A phenylalanine in one loop of the target, a DUF2380 domain-containing protein from Corallococcus, offered its aromatic ring to the second and third helices of a 70-residue minibinder. Every structure and binding outcome here was predicted from a modeled interface, and none was measured.

Target sequence: MPSEVKRQKAMEEWAKRPKERHHIFPQAFKNHFDAKLIDIHQYVIAIDADLHRRIHRGAGGGPWNQDWQIFIDDQGQRGSREQHFDYASLMIQKYGLFGLTMTYWQQVDLAPIPVGD

Starting binder: SRLLRELKARLYRLRDRMIAAIHAGDKAAEKRINGEFEDAVYEAKALSADDKVDFLRTLFLVEDKILKNR

Co-folded model of the target and the binder:
């Protein structure tokens, strides 16, 4: 089956799923990302609602925010913008967001994301 | 890998076409080019784990360049 046909079918299935907006660079660390000239609102993706809740479940904004906190504490204060993009890429792969999350570089109409994301 | 090189080259070409569409105010072209980005991401699902990270890194750099041209 041609990849164009497979992609179109996958997009149709994706359109039916409940989705939530997810900041790749968490709002909890907005001041940090601003200092790196990363506008967090430019890097918002739509992901499956169940997945979004899982990656934010628990203390400190969940595993997603906890991993970002570790990076910021260990390397992010001195790290370049490019190193932040490198970490974001590792995070996307770690949490299984690849493929469904990379349709966002069009400017998304951003509704405010609930606190804690 | 050969797929990674082809996909990254495609991303660079799409970047340049998107910047041109933005400067021309061509919203239809922007939408079509976004679809081509989606095609590239879908094909990238076949990459190894390490190559996926490299692809994503390249994608972030491409997006950063596009945003600077808005």
């Amino acid at each position: 089956m041609p990849s164009e046909v497979k992609r179109q079918k996958a997009m149709e299935e994706w359109a039916k799923r409940p989705k939530e907006r997810h900041h790749i660079f968490p709002q909890a660390f907005k001041n940090h990302f601003d200092a790196k000239l990363i506008d967090i609102h430019q890097y918002v993706i739509a992901i499956d609602a169940d997945l979004h809740r899982r990656i934010h479940r628990g203390a400190g904004g969940g595993p997603w925010n906890q991993d970002w906190q570790i990076f910021i504490d260990d390397q992010g204060q001195r790290g370049s913008r490019e190193q932040h993009f490198d970490y974001a890429s590792l995070m996307i792969q770690k949490y299984g967001l690849f493929g469904l999350t990379m349709t966002y570089w069009q400017q998304v109409d951003l509704a405010p994301i609930p606190v804690g994301d | 890998s050969r797929l990674l090189r082809e996909l990254k080259a495609r991303l660079y070409r799409l970047r340049d076409r998107m910047i041109a569409a933005i400067h021309a105010g061509d919203k239809a072209a922007e939408k079509r080019i976004n679809g081509e980005f989606e095609d590239a991401v879908y094909e990238a699902k076949a990459l190894s784990a390490d190559d996926k990270v490299d692809f994503l890194r390249t994608l972030f750099l491409v997006e950063d360049k596009i945003l600077k041209n808005r």

That phenylalanine was the target's F98. The binder's helix 2 ran past it toward the target's K6 and R7, while helix 3 lay along the target helix spanning R81 to Q93. Each variant was compared with the parent sequence, the best design up to that point. All mutations were in the binder.

Y42->F + L56->S was predicted to strengthen binding. F42 lost only a hydroxyl and still rested against the target's K6 and R7. L56 had touched the target's S89, I92, F98 and M102, whereas the small serine reached only S89. Elsewhere, the binder's L61 gained the target's F85, so helix 3 may have settled differently, but the contacts did not clearly explain the gain. Both mutations entered the parent sequence.

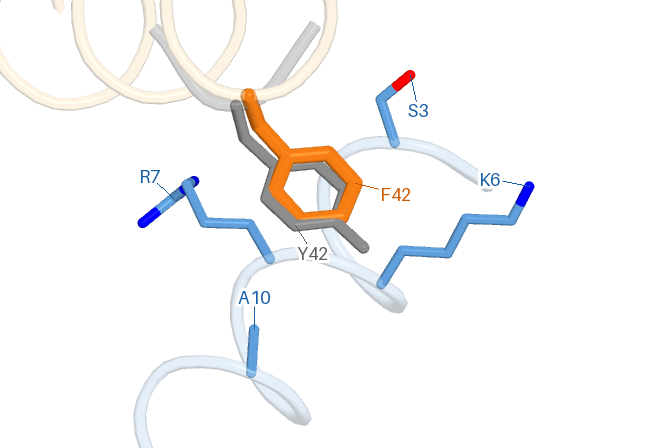
Y42->F beside the target's S3, K6, R7 and A10, with the old side chain gray, the new one orange and target residues blue. Throughout, dashed lines are the polar contacts of just the one model drawn; the text counts only contacts that most of the models share.

A44->T + R70->I weakened predicted binding greatly, and the binder could no longer be placed reliably. A44 had sat against the target's F98, while R70 had no stable partner. A branched threonine may have crowded the ring, although the two mutations were not tested separately.

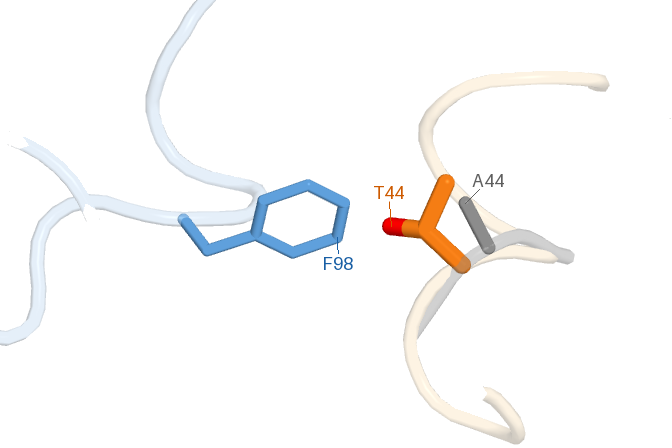
A44->T near the target's F98, with the variant laid onto the parent's pose.

With E38->Q + D64->F, modeled binding was also far weaker, and the binding mode became uncertain. E38 had formed a salt bridge with the target's R7 and a hydrogen bond with its Q106. D64 had paired with the target's R81 and leaned on its F85. Neither replacement carried a charge, so neither salt bridge could have survived.

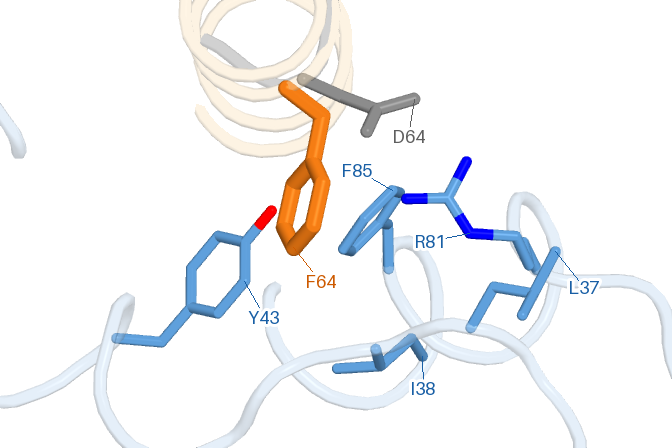
D64->F among the target's L37, I38, Y43, R81 and F85, overlaid on the parent's pose.

D39->V + F55->N was predicted to weaken binding severely, leaving no dependable model of the complex. D39 had made a salt bridge with the target's R7, and F55 had packed against its F98. Valine cannot pair with arginine, and asparagine is a poor substitute for an aromatic ring, so either mutation could have been responsible.

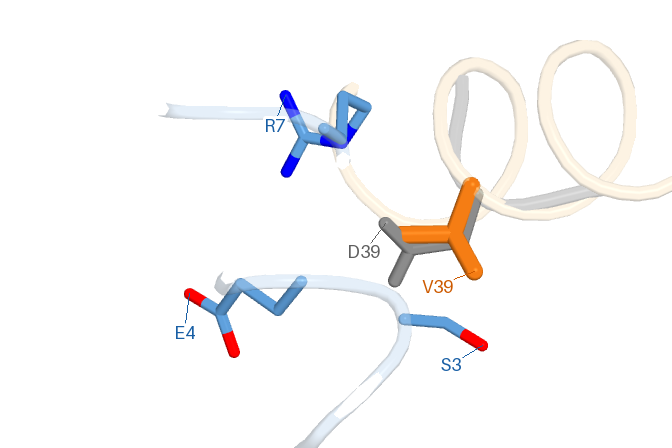
D39->V near the target's S3, E4 and R7, superposed on the parent's pose.

F37->Q + D39->Y left predicted binding about the same, and the parent sequence stayed. Q37 gave up the contact that F37 had made with the target's W105. Y39 lay against the target's R7 without a salt bridge. That bridge therefore seemed dispensable, at least with a ring in its place, which cast more suspicion on F55->N in the preceding variant.

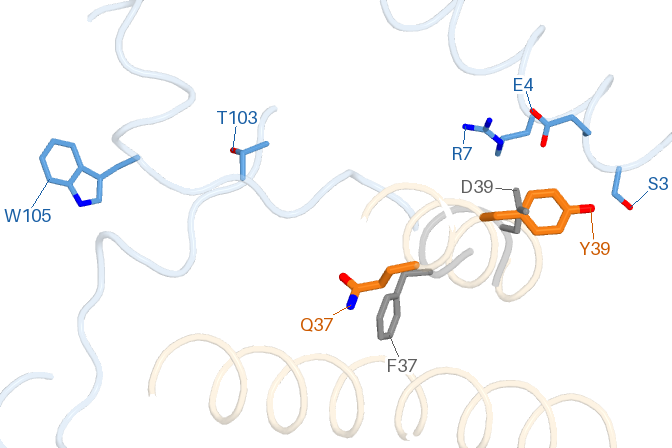
D39->Y + F37->Q with the target's S3, E4, R7, T103 and W105.

A large weakening of binding was predicted for A44->L + D64->V, and no trustworthy pose emerged. Leucine added bulk where alanine had met the target's F98, and valine removed the charge facing its R81. Both positions had now appeared in two sharply weakened variants, though their individual costs remained unknown.

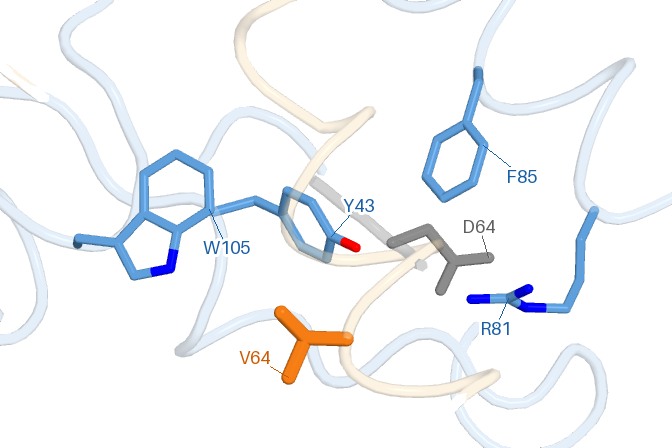
D64->V with the target's Y43, R81, F85 and W105, placed on the parent's pose.

D39->N + R70->Y was predicted to weaken binding. N39 traded the salt bridge for hydrogen bonds with the target's E4 and R7, and position 70 still had no lasting partner. The binder's L61 also slipped off the target's F85. Since the Y39 variant had managed without the bridge, lost charge alone was an incomplete explanation.

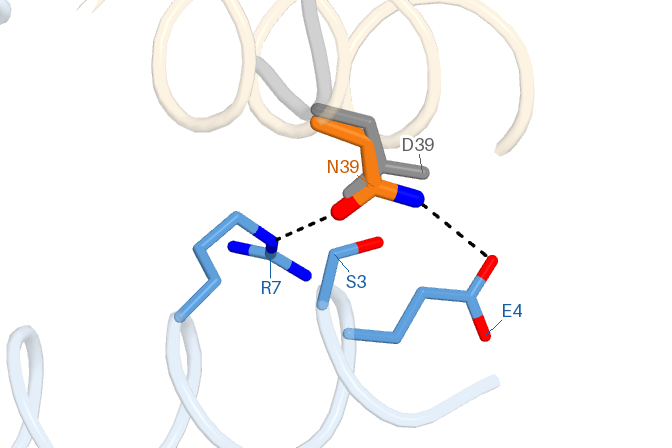
D39->N beside the target's S3, E4 and R7.

Binding was predicted to strengthen with E38->D + K52->Q. The shorter D38 let go of the target's R7 and Q106 and only grazed its T101, T103 and Y104. K52 had rested on the target's Q93 and F98, whereas Q52 kept the ring contact and hydrogen-bonded to Q93. Pairing two amides was a plausible source of the gain, though it was not isolated. Both mutations were carried forward.

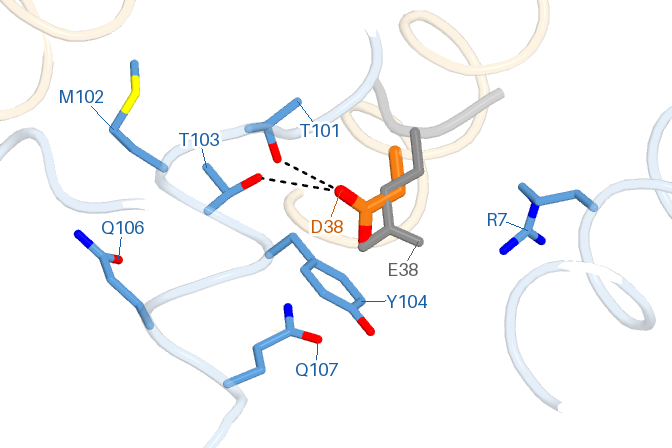
E38->D with the target's R7, T101, M102, T103, Y104, Q106 and Q107.

K45->E + L67->A sharply weakened computed binding. Position 45 still touched the target's F98, but with its charge reversed, and an aromatic face generally favors a cation over a carboxylate. L67 had covered the target's Q42 and Y43, while alanine just brushed Q42. The lost packing near the end of helix 3 may have mattered as well.

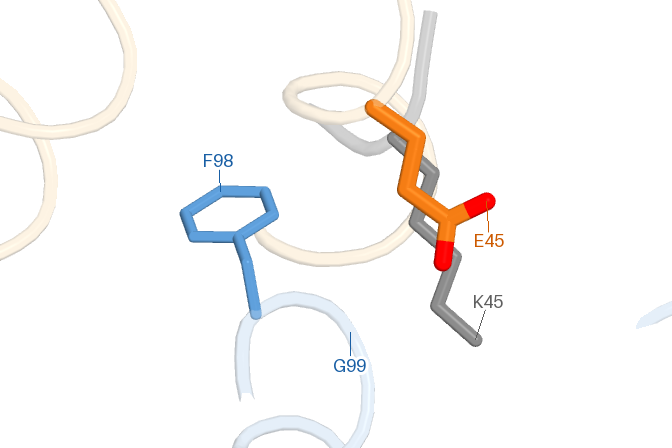
K45->E next to the target's F98 and G99.

F60->M + E63->L was predicted to weaken binding. F60 had filled a largely hydrophobic pocket formed by the target's I24, F25, Y43, F85, A88, I92 and M102. Methionine picked up the target's S89 but missed I24, F25, Y43 and M102, suggesting that a slim chain filled the space less well than a ring. Position 63 shifted from the target's M102 to its Y43, while the binder's L67 lost Y43 and its K45 lost F98.

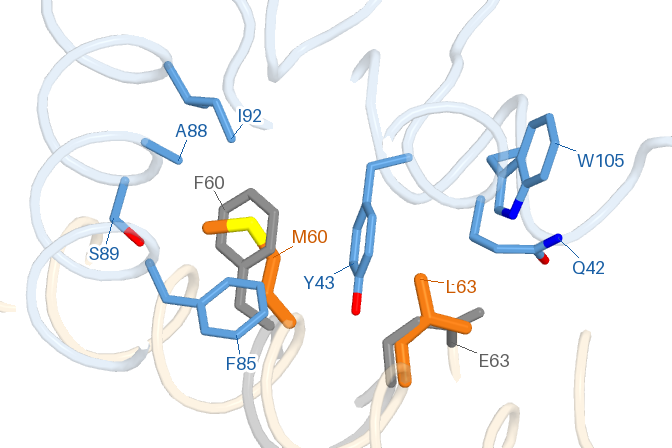
F60->M + E63->L among the target's Q42, Y43, F85, A88, S89, I92 and W105.

For V41->R + A44->V, predicted binding fell steeply and the binder found no convincing position. V41 had fitted against the target's G99 and T101, and A44 against its F98. Both replacements were larger, so crowding along this loop was a reasonable inference, and it fitted the earlier results at position 44.

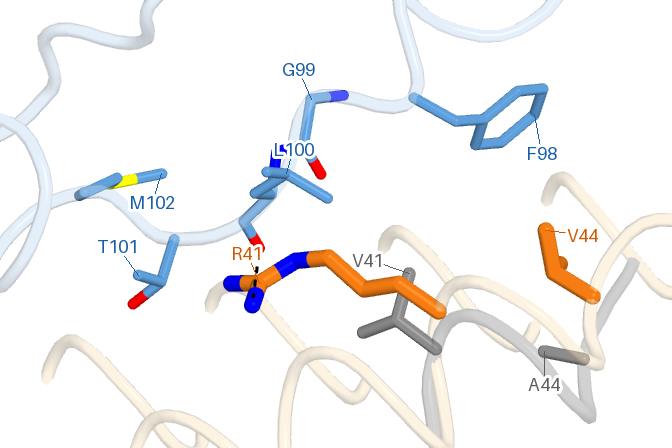
V41->R + A44->V along the target's F98, G99, L100, T101 and M102.

N34->A + E63->H was predicted to strengthen binding. N34 had only skimmed the target's T103, and alanine made no consistent contact. H63 kept the glutamate's contact with the target's M102, added its Y43 and hydrogen-bonded to the backbone of its Q42. Histidine offers both a flat ring and polar nitrogens, a combination leucine had lacked, and so looked the likelier contributor. The binder's D39 also packed onto the target's R7. This variant became the parent sequence.

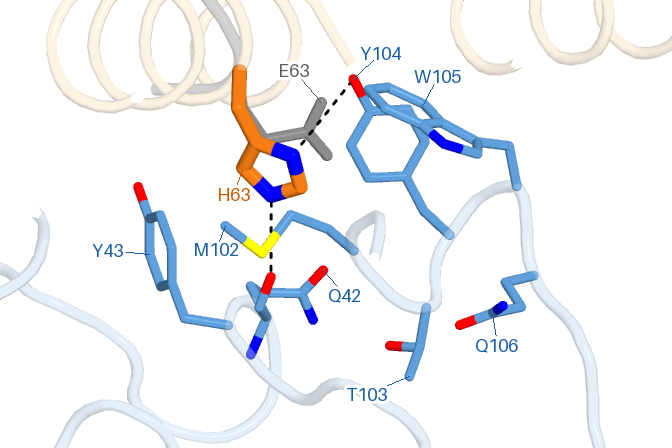
E63->H with the target's Q42, Y43, M102, T103, Y104, W105 and Q106.

V41->H + K68->Q made no appreciable difference to predicted binding and was not kept. H41 touched the target's F98 and G99 instead of G99 and T101, suggesting that this position had some room. Q68 removed a positive charge near the target's R81, while the binder's L61 lost the target's F85. Small gains and losses may have canceled.

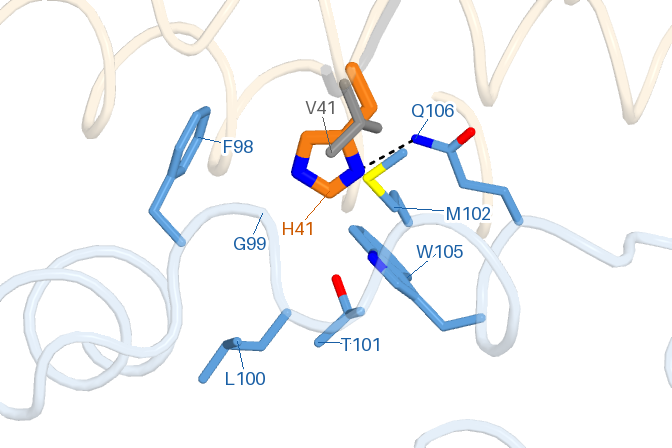
V41->H near the target's F98, G99, L100, T101, M102, W105 and Q106.

Weaker binding was predicted for G35->N + Q52->R. Position 35 hardly reached the target's R7 with either residue. R52 lay on the target's Q93 and F98 without the hydrogen bond to Q93, much as the original lysine had. This supported the idea that an amide suited the spot better than a long cation.

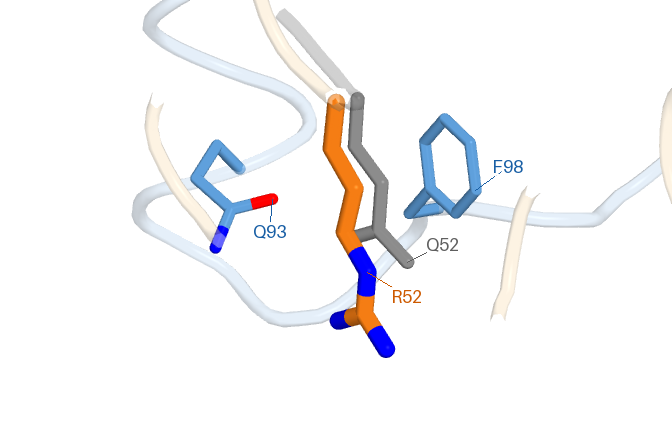
Q52->R beside the target's Q93 and F98.

F42->K + A44->I was predicted to weaken binding by a wide margin. F42 had packed on the target's K6, R7 and A10, but lysine held none of them, perhaps repelled by the positive charges. I44 still touched the target's F98, yet the binder's F55 lost that ring and its D39 lost R7. A new hydrogen bond from the binder's S56 to the target's S89 did not compensate.

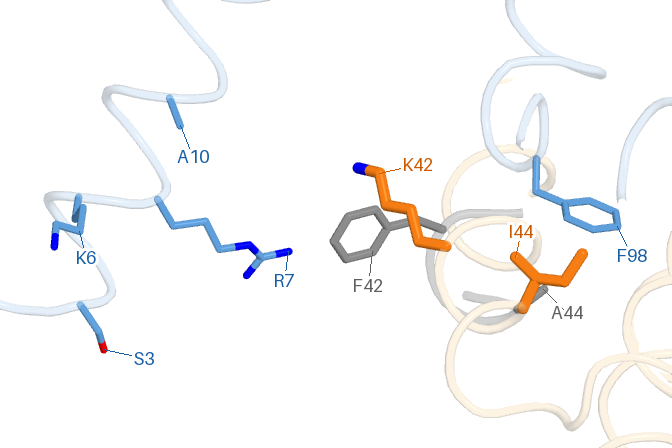
F42->K + A44->I with the target's S3, K6, R7, A10 and F98.

L59->M + F60->Y greatly weakened modeled binding. M59 lost the leucine's contact with the target's W105. Y60 stayed in the pocket and reached the target's S89, but no longer met its F25 or I92. The added hydroxyl may have been hard to accommodate among nonpolar side chains, though the loss at position 59 could share the blame.

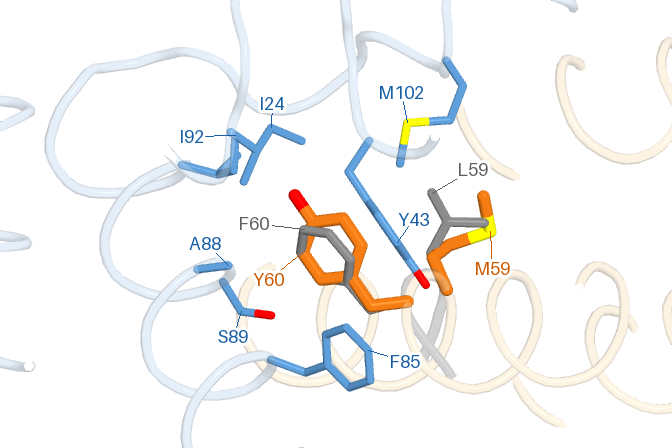
F60->Y + L59->M among the target's I24, Y43, F85, A88, S89, I92 and M102.

The best design overall carried N34->A + E38->D + Y42->F + K52->Q + L56->S + E63->H. It was predicted to bind far more strongly than the starting binder, with a confidently modeled interface in which D38 hydrogen-bonded to the target's T101.

Final binder: SRLLRELKARLYRLRDRMIAAIHAGDKAAEKRIAGEFDDAVFEAKALSADDQVDFSRTLFLVHDKILKNR

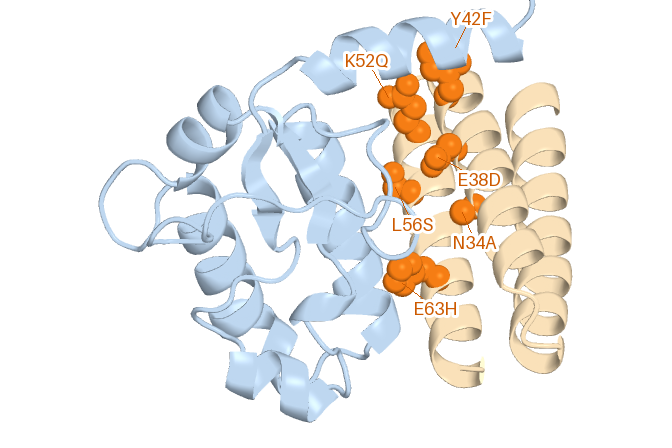
The final complex, with the target pale blue, the binder pale orange and side chains that differ from the start as orange spheres.

Although mutations always came in pairs, the predictions favored a consistent pattern. At the core, they favored the binder's F60 in the hydrophobic pocket, its A44, K45 and F55 around the target's F98, and its L59 and L67 against the target's W105 and Y43. Binder position 42 suited a phenylalanine lying along the target's K6 and R7, and position 56 could be as small as serine. Among polar contacts, they favored Q52 facing the target's Q93, H63 reaching its Q42 backbone and D64 paired with its R81. The binder's R57 kept a salt bridge to the target's D86 but was never varied, while positions 39 and 41 showed some tolerance. The predictions argued against anything larger than alanine at 44, a lysine at 42, an acid at 45, methionine or tyrosine at 60, a hydrophobic residue at 64, and trimming the side chains at 55 or 67.